# Varying a nanobody against a *Halostella* sirohydrochlorin chelatase

A tyrosine on a helix is the landmark of this site on the sirohydrochlorin chelatase from *Halostella*. Just beyond it, the chain turns through a short loop into a strand. The binder is a nanobody (VHH) of 119 residues. All structures and binding effects described here are model predictions, not experimental findings.

Target sequence: MDTATFETDPVRELRGQFTDITTERVYAIPVITAHTSTTMERLPTALSYISGDVRYCEPVGRSPAVTEIIVRRTSGLVSADEESSMILVSSGCSSKPYHRQAAEYHAARIRDQSSYTDVVTCHLVQDPAIECVRYEVSNGRVVAVPLFFTRNENTSKLSRKLGFERGNVDWIDPFSSHPHITDAIRAEVEKQRALDDGPPSTTREDEMLQNGSVESHSVR

Starting nanobody: QVQLQESGGGLVQSGGSLRLSCAASRNIRIFALMGWYRQAPGNQRELVASITGDGTPDYVDSVKGRFTISRDIAENTVYLQMNSLNPEDTAVYYCKGAIFPNYRINNYWGKGTQVTVSS

Folding the sequences together gives this model.
């Protein structure tokens, strides 16, 4: 399992690494909580430098395994019960719904599959705003979950923006420090391998030819 | 079915110029990335130049300033203008196009065109 990182433009930055890959089948897993315009458009273009067959997988941060990590880690800090509140904190995106959707997905799953019932979401750059969320929690015991993989400029300001007095909220670490994150990556790969081993399907270009849609972005 | 056909190779003296063409059987706007690769005898195929779907070119260091990749959307053709050629540029040149149907990367290659640079 190899890693690739970029700061600004993956097409320029990853060209050298990707042109050197000779593996026949490659599974590319974005280690992010939600897609950005870069991971939707520029990263697949960069992946085109790989000569083999590439599968662009779903973001790891939406995996059910990440939901399980959240519950396990928070339960080590506060009691997993109706008297504890959980705050999921994401960066958000003012122009795209993906970060909100990912946060809401985890919140719903946590309420359904654990004893946490008071689970709220907030974001740095969209509503519900991080500065306001402390008024939405019902309990005195509070745990906060950064929906981030690594520490960065955004994660350094989360506690201040959340606005709890020092010591009145417990935080878990970003996901990259958790040993089970590798298992989530492997599970996503195995999911994609199972889909590939199913009945032969029409290729994408065949589907494009049959449907005649090239730029179609229709909502049903 | 996507097909790519290279042309414009040949024999040229050192310091000379050639323009390679890669004609596509489909509208080249469908490609997220197109590029030129080359392979000399006994060597691995290597990237020379690429152009993204938005028209942004990129080059390996050994050809910067000498080679120019471009495209003509109306003609469904990608070009490689090669100037100041030297014998080390001698290779078979291949055109490549890549498409992302359903987040699956499909690569298409031409058959190649020979470029020979004499000293």
């Amino acid at each position: 399992m190899d890693t690739a990182t970029f700061e600004t433009d993956p097409v320029r930055e990853l060209r050298g690494q990707f042109t050197d890959i000779t593996t026949e089948r490659v599974y590319a897993i974005p280690v992010i909580t939600a897609h950005t315009s870069t991971t939707m458009e520029r990263l697949p273009t960069a992946l085109s430098y790989i000569s083999g067959d590439v599968r662009y997988c779903e973001p790891v941060g939406r995996s059910p395994a990440v939901t399980e990590i959240i519950v396990r880690r928070t339960s080590g800090l506060v009691s997993a019960d109706e008297e504890s509140s959980m705050i999921l904190v994401s960066s958000g995106c003012s122009s795209k719904p993906y970060h909100r959707q990912a946060a809401e997905y985890h919140a719903a799953r946590i309420r359904d599959q654990s004893s946490y019932t008071d689970v709220v979401t907030c974001h740095l750059v969209q509503d519900p705003a991080i500065e306001c969320v402390r008024y939405e929690v019902s309990n005195g015991r509070v745990v906060a979950v950064p929906l981030f993989f690594t520490r960065n400029e955004n994660t350094s300001k989360l506690s201040r923006k959340l606005g709890f007095e020092r010591g009145n909220v417990d935080w878990i670490d970003p996901f990259s420090s958790h040993p089970h994150i590798t298992d989530a990556i492997r599970a996503e790969v195995e999911k994609q391998r199972a889909l590939d081993d199913g009945p032969p399907s029409t290729t994408r270009e065949d589907e494009m030819l049959q449907n005649g849609s090239v730029e179609s972005h229709s909502v049903r | 079915q996507v097909q790519l056909q290279e042309s414009g190779g040949g024999l040229v003296q050192s310091g000379g110029s050639l323009r390679l063409s890669c004609a596509a059987s489909r509208n080249i706007r469908i490609f997220a990335l197109m590029g030129w690769y080359r392979q000399a005898p006994g060597n691995q195929r290597e990237l020379v130049a690429s152009i993204t779907g938005d028209g942004t070119p990129d080059y390996v260091d050994s050809v910067k300033g000498r080679f120019t990749i471009s495209r003509d959307i109306a003609e469904n053709t990608v070009y490689l203008q090669m100037n100041s050629l030297n014998p080390e540029d001698t290779a078979v040149y291949y055109c490549k196009g890549a498409i992302f149907p359903n987040y699956r990367i499909n690569n298409y290659w031409g058959k190649g065109t020979q470029v020979t640079v004499s000293s």

Residues are numbered sequentially along each chain, not by an antibody scheme. The landmark, target Tyr49, meets the nanobody's Leu33, Leu47 and Ser50. In CDR2, Asp54 and Asp58 form salt bridges with target Arg42 and Arg15, respectively, while CDR3 runs along the target's strand. Each variant is made from, and compared with, the best design so far, called the incumbent.

## N102T and Y108F

When N102T and Y108F are introduced into the incumbent, predicted binding holds steady. Neither CDR3 position keeps a steady contact with the target, before or after. Exchanging a small polar side chain and removing a hydroxyl apparently matter little here, and the starting design stays.

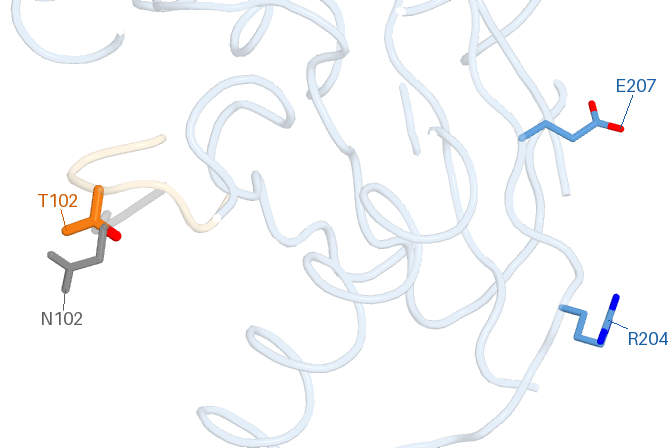
N102T is shown with target Arg204 and Glu207, with the old side chain gray, the new one orange and target residues blue. Here and below, any dashes link polar atoms that lie close in one sampled model; the text follows the consensus of the predictions, so the two can differ.

## L33R and Y108R

Following L33R and Y108R, predicted binding is sharply reduced. The nanobody's Leu33, in CDR1, rests against target Thr45, Ser48 and Tyr49, whereas Tyr108 has no lasting contact. The variant cannot be placed reliably on the target. Burying a long, charged side chain where leucine fits is the likelier problem, although the pair does not separate the two effects.

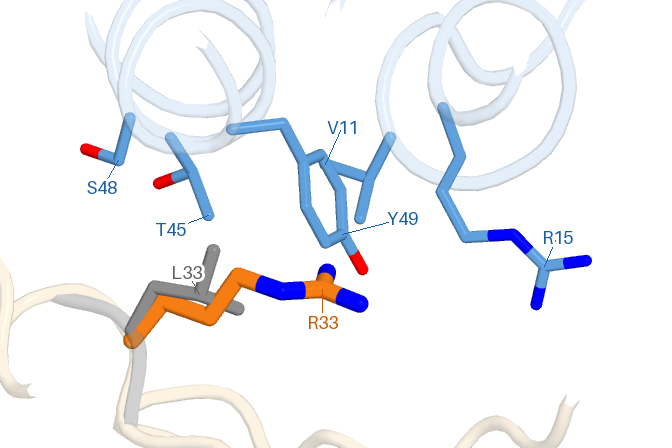
L33R is shown with target Thr45, Ser48 and Tyr49, with the variant laid onto the earlier design's pose.

## T52Y

T52Y is predicted to leave the nanobody binding much less tightly. Thr52, in CDR2, only grazes target Val11, Arg42 and Thr45, and with tyrosine no dependable binding arrangement emerges. Light contact need not mean spare room: the ring may be too large for this gap.

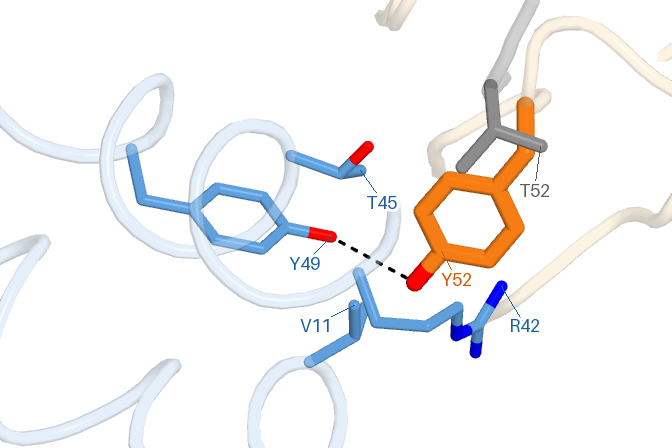
T52Y is shown with target Val11, Arg42, Thr45 and Tyr49.

## D54Y

Binding after D54Y is reduced, according to the prediction. The nanobody's Asp54 pairs with target Arg42, but tyrosine merely brushes target Glu41, and the nanobody shifts position. The loss suggests that a neutral ring cannot replace the negative charge facing this arginine.

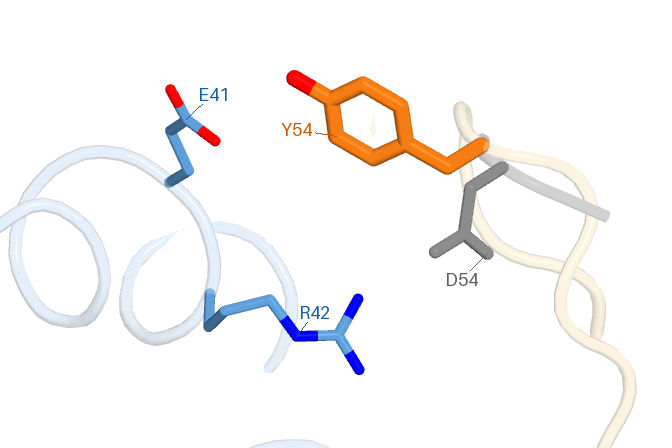
D54Y is shown with target Glu41 and Arg42.

## T52L and R104F

Against the target, the variant with T52L and R104F is predicted to perform worse than the incumbent. Leu52 now packs against target Val11. In CDR3, Arg104 lies against target Arg55 despite their like charges, and phenylalanine gives up that contact.

Elsewhere, the nanobody's Asp58 gains packing with target Arg15, Lys96 a hydrogen bond to the Ile50 backbone, and Trp109 contact with Ser51. However, its Leu33 leaves target Thr45, its Leu47 leaves Arg15, and the Asp54 salt bridge breaks. These losses seem to outweigh the gains, and either substitution could be responsible.

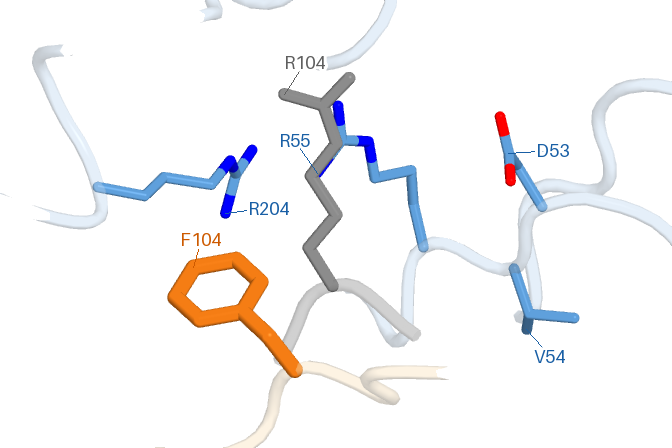
R104F is shown with target Asp53, Val54 and Arg55.

## N102R

Relative to the incumbent, N102R seems to leave predicted complex formation about the same. Asparagine has no steady partner, and arginine only skims target Val214. The backbone hydrogen bond from the nanobody's Tyr59 to target Arg15 disappears without evident cost. The starting design remains the incumbent.

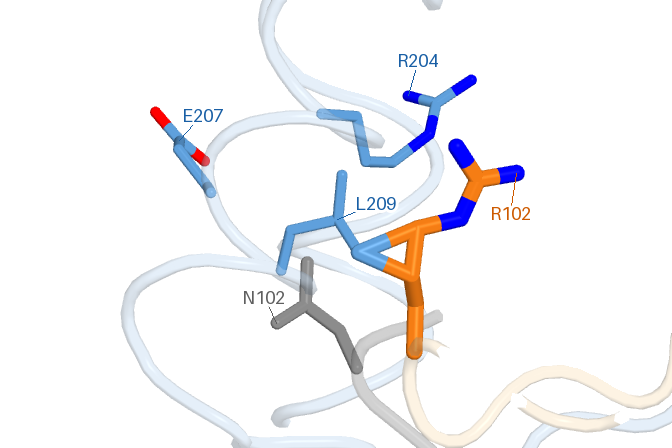
N102R is shown with target Arg204, Glu207 and Leu209.

## N106T

When N106T is introduced, predicted binding improves. Neither side chain at this CDR3 position holds a contact with the target, though the nanobody's Thr52 now settles against target Thr45. Threonine favors an extended backbone and might steady the neighboring Ile105, which pairs with the target's strand, but the contacts do not establish this. The variant becomes the incumbent, and Thr106 is carried forward.

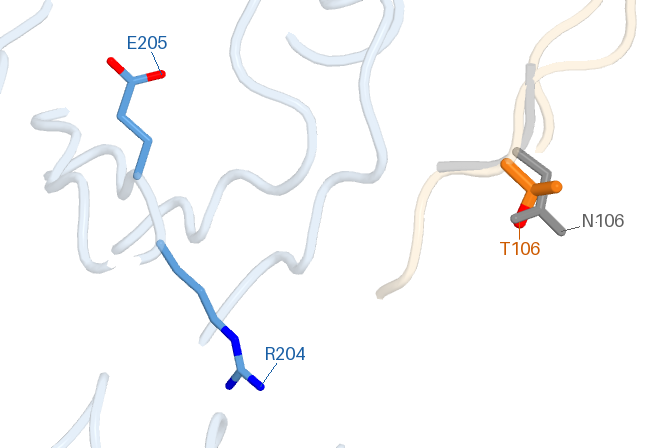
N106T is shown with target Arg204 and Glu205.

## D54T and R104P

Following D54T and R104P, modelled binding falls steeply. No reliable complex is found. Threonine lacks the charge that pairs with target Arg42, while proline removes the side chain lying against target Arg55 and may distort CDR3 where it follows the strand. Either could be damaging.

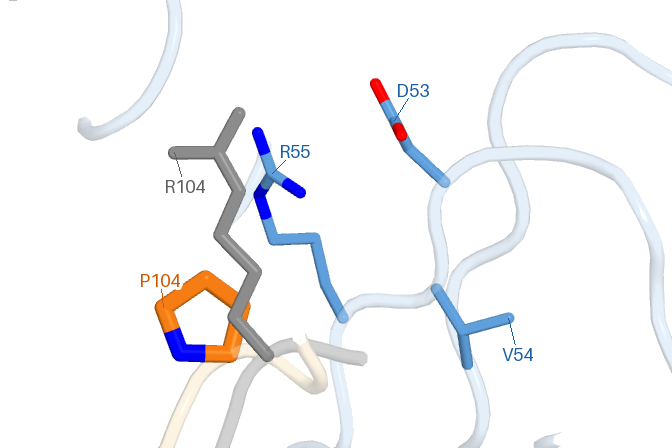
R104P is shown with target Asp53, Val54 and Arg55.

## Y59L and I105E

Together, Y59L and I105E are expected to leave the nanobody binding less tightly. Position 59, in CDR2, only brushes target Arg15 with either side chain. Ile105 nestles among target Pro44, Leu47, Ser48 and Val54, and its backbone hydrogen-bonds to that of Val54.

Glutamate keeps the hydrogen bond but packs only against Val54, while the nanobody's Phe100 picks up target Leu47 and Val54. A charge in this largely nonpolar patch is the probable cost, though Y59L may contribute.

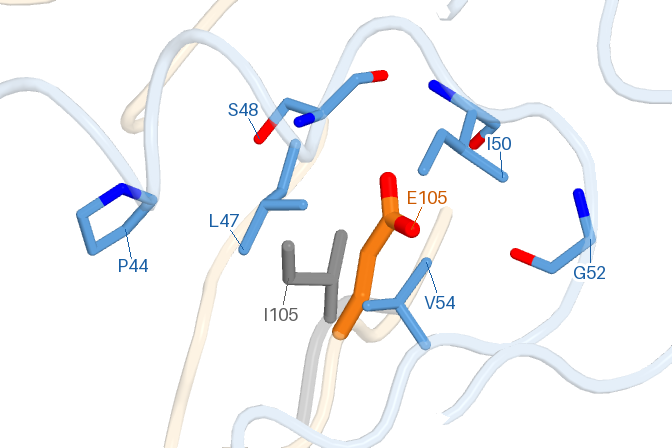
I105E is shown with target Pro44, Leu47, Ser48 and Val54.

## A98F and I105Q

Predicted binding after A98F and I105Q is greatly reduced. In CDR3, the small Ala98 sits against target Ser48, which Ile105 also touches. The variant has no trustworthy placement. Phenylalanine may crowd the helix, and polar glutamine may suit the nonpolar patch poorly, but their shares cannot be separated.

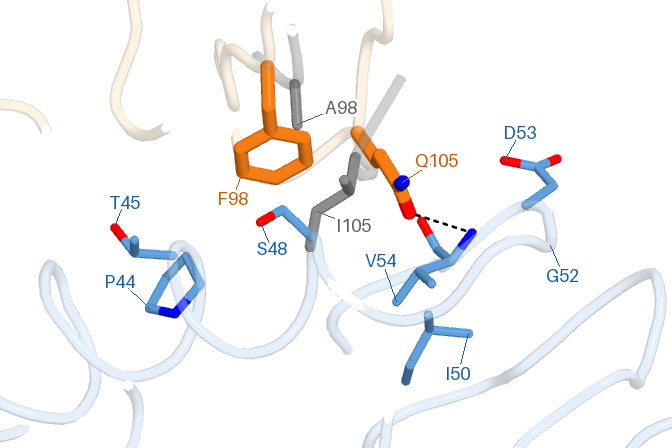
I105Q and A98F are shown with target Pro44, Thr45, Ser48 and Val54.

## L33V and R104Y

The variant with L33V and R104Y performs far worse than the incumbent in the prediction. The original side chains meet the helix around target Tyr49 and the strand at target Arg55, and the variant finds no convincing fit. Valine may be too short to reach the helix, or tyrosine may fail to replace arginine. Every substitution at either position has come with another, so neither cause is isolated.

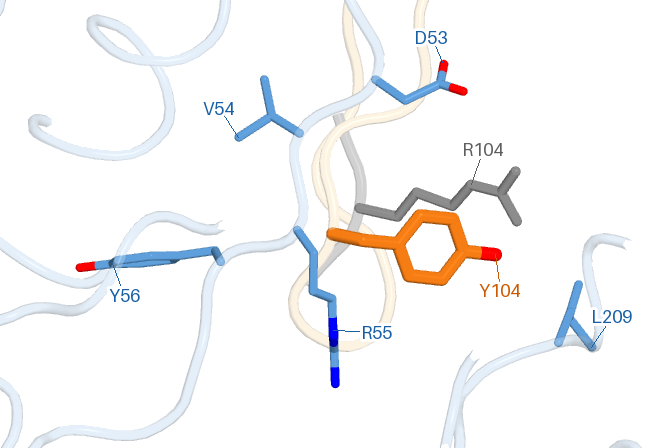
R104Y is shown with target Val54, Arg55 and Tyr56.

## I105F

Relative to the incumbent, I105F appears to disfavor complex formation in the model. Phenylalanine retains isoleucine's packing against target Pro44, Leu47, Ser48 and Val54, along with the backbone hydrogen bond. However, the nanobody's Asn107 loses its hydrogen bond to the backbone of target Gly52. The larger ring may nudge the loop out of place, so nonpolar character alone seems insufficient.

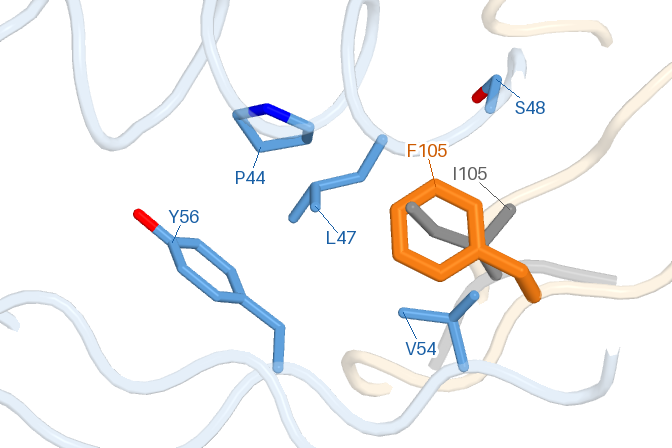
I105F is shown with target Pro44, Leu47, Ser48, Val54 and Tyr56.

## S50N and Y103W

When S50N and Y103W are introduced, predicted binding declines. In CDR3, Trp103 preserves tyrosine's packing and backbone pairing with target Tyr56 and also reaches target His35 and Met40. In CDR2, Asn50 still touches target Tyr49 but lacks serine's hydrogen bond to it, and the nanobody's framework Leu47 loses contact with the same ring. Disruption around Tyr49 plausibly outweighs the wider reach of tryptophan, which is not tested alone.

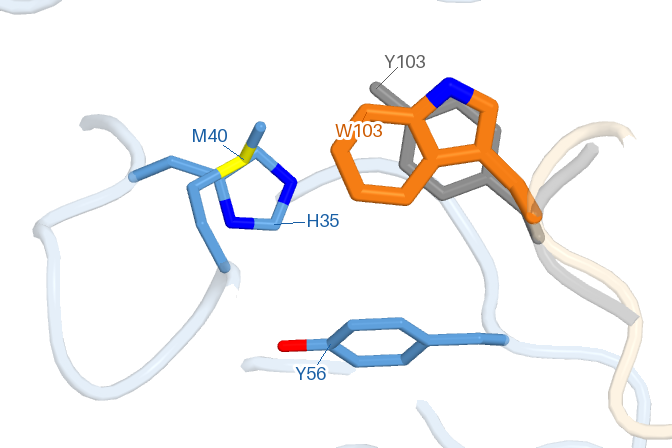
Y103W is shown with target His35, Met40 and Tyr56.

## I105L

Following I105L, predicted binding is enhanced. Leucine keeps the backbone bond to target Val54 and packs against Ser48 and Val54. It lets go of target Pro44 and Leu47, while the nanobody's Phe100 gains Leu47 and Val54.

Phe100 makes the same gains in the glutamate variant, so they cannot be the whole explanation. Leucine may let the two residues share the patch without adding charge or bulk. This variant becomes the incumbent, carrying Leu105 and Thr106.

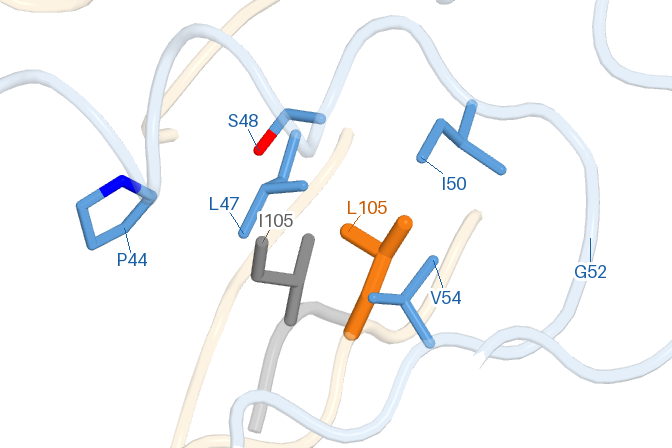
I105L is shown with target Pro44, Leu47, Ser48 and Val54.

## Y59V and F100S

Y59V and F100S are predicted to leave the nanobody binding far less tightly. Phe100 covers target Pro44, Leu47, Val54 and Tyr56, whereas serine scarcely reaches Pro44. The nanobody shifts, and its Leu105 picks up target Leu47. Val59 only grazes target Arg15, without the backbone hydrogen bond of Tyr59. Because that bond is lost harmlessly with N102R, the missing Phe100 ring is the stronger suspect.

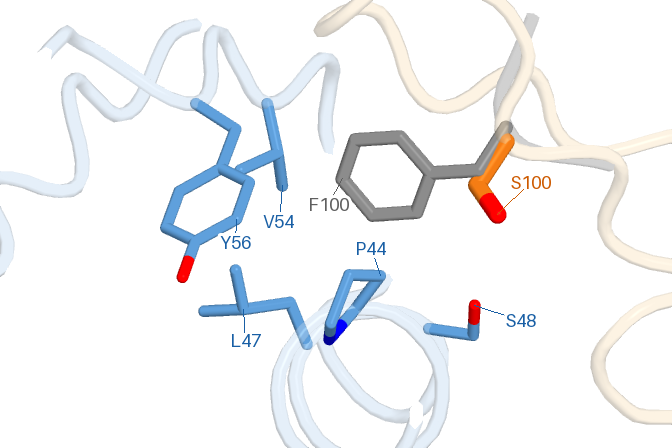
F100S is shown with target Pro44, Leu47, Val54 and Tyr56.

## P101R and L105I

Binding after P101R and L105I is improved, as modelled. Position 101, in CDR3, has no steady contact as either proline or arginine. The restored Ile105 regains target Pro44 and Leu47, the nanobody's Phe100 releases target Leu47 and Val54, and its Tyr103 gains target Met40. The variant becomes the incumbent.

It differs only by P101R from the earlier N106T design, which I105L had already surpassed. That points to Arg101 as the useful change, perhaps through loop shape, although no direct contact explains it.

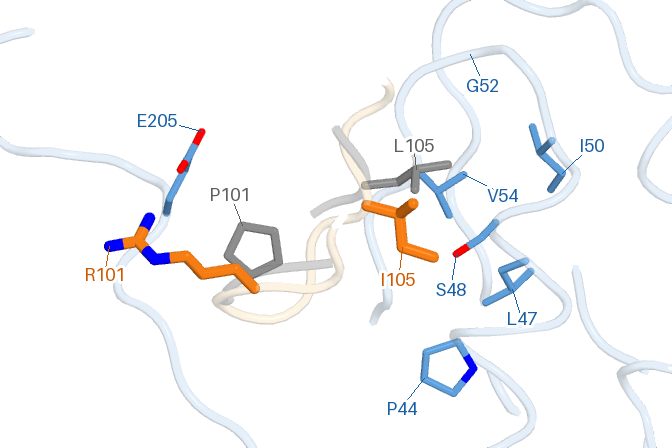
L105I and P101R are shown with target Pro44, Leu47, Ser48, Val54 and Glu205.

## What the target wants from a binder

The best design overall carries P101R and N106T. It is predicted to bind far better than the starting nanobody, with moderate confidence in the modelled interface.

Final nanobody: QVQLQESGGGLVQSGGSLRLSCAASRNIRIFALMGWYRQAPGNQRELVASITGDGTPDYVDSVKGRFTISRDIAENTVYLQMNSLNPEDTAVYYCKGAIFRNYRITNYWGKGTQVTVSS

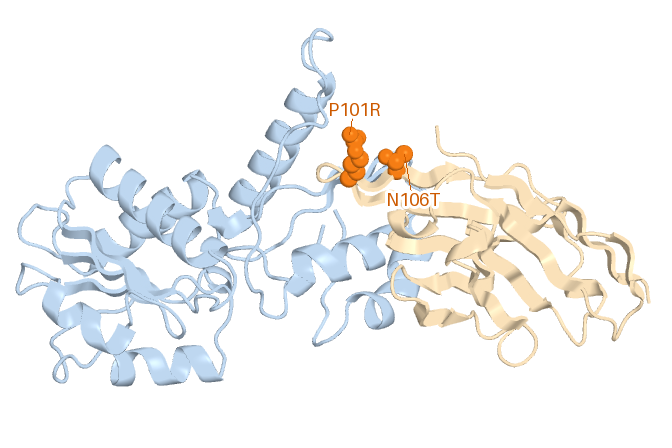
The whole final complex is shown with the target pale blue, the nanobody pale orange and the side chains that differ from the start as orange spheres.

The predictions favor a CDR3 whose backbone pairs with the target's strand, Tyr103 with target Tyr56 and Ile105 with target Val54, while Asn107 hydrogen-bonds to the loop before it. The nonpolar patch around target Pro44, Leu47 and Val54 appears to suit isoleucine or leucine at binder position 105, with a ring at 100. Around target Ser48 and Tyr49, the favored designs keep the binder's Leu33, Leu47, Ala98 and hydrogen-bonding Ser50. They also keep Asp54 and Asp58 opposite target Arg42 and Arg15, and Arg104 beside target Arg55 despite the shared charge.

The predictions argue against bulk at binder position 52, a ring at 105 and loss of the charge at 54. Less directly, they disfavor polar side chains at 100 or 105. Both retained substitutions lie at CDR3 positions without steady target contact, so the predictions favor preserving the contacting side chains and tuning the loop that presents them.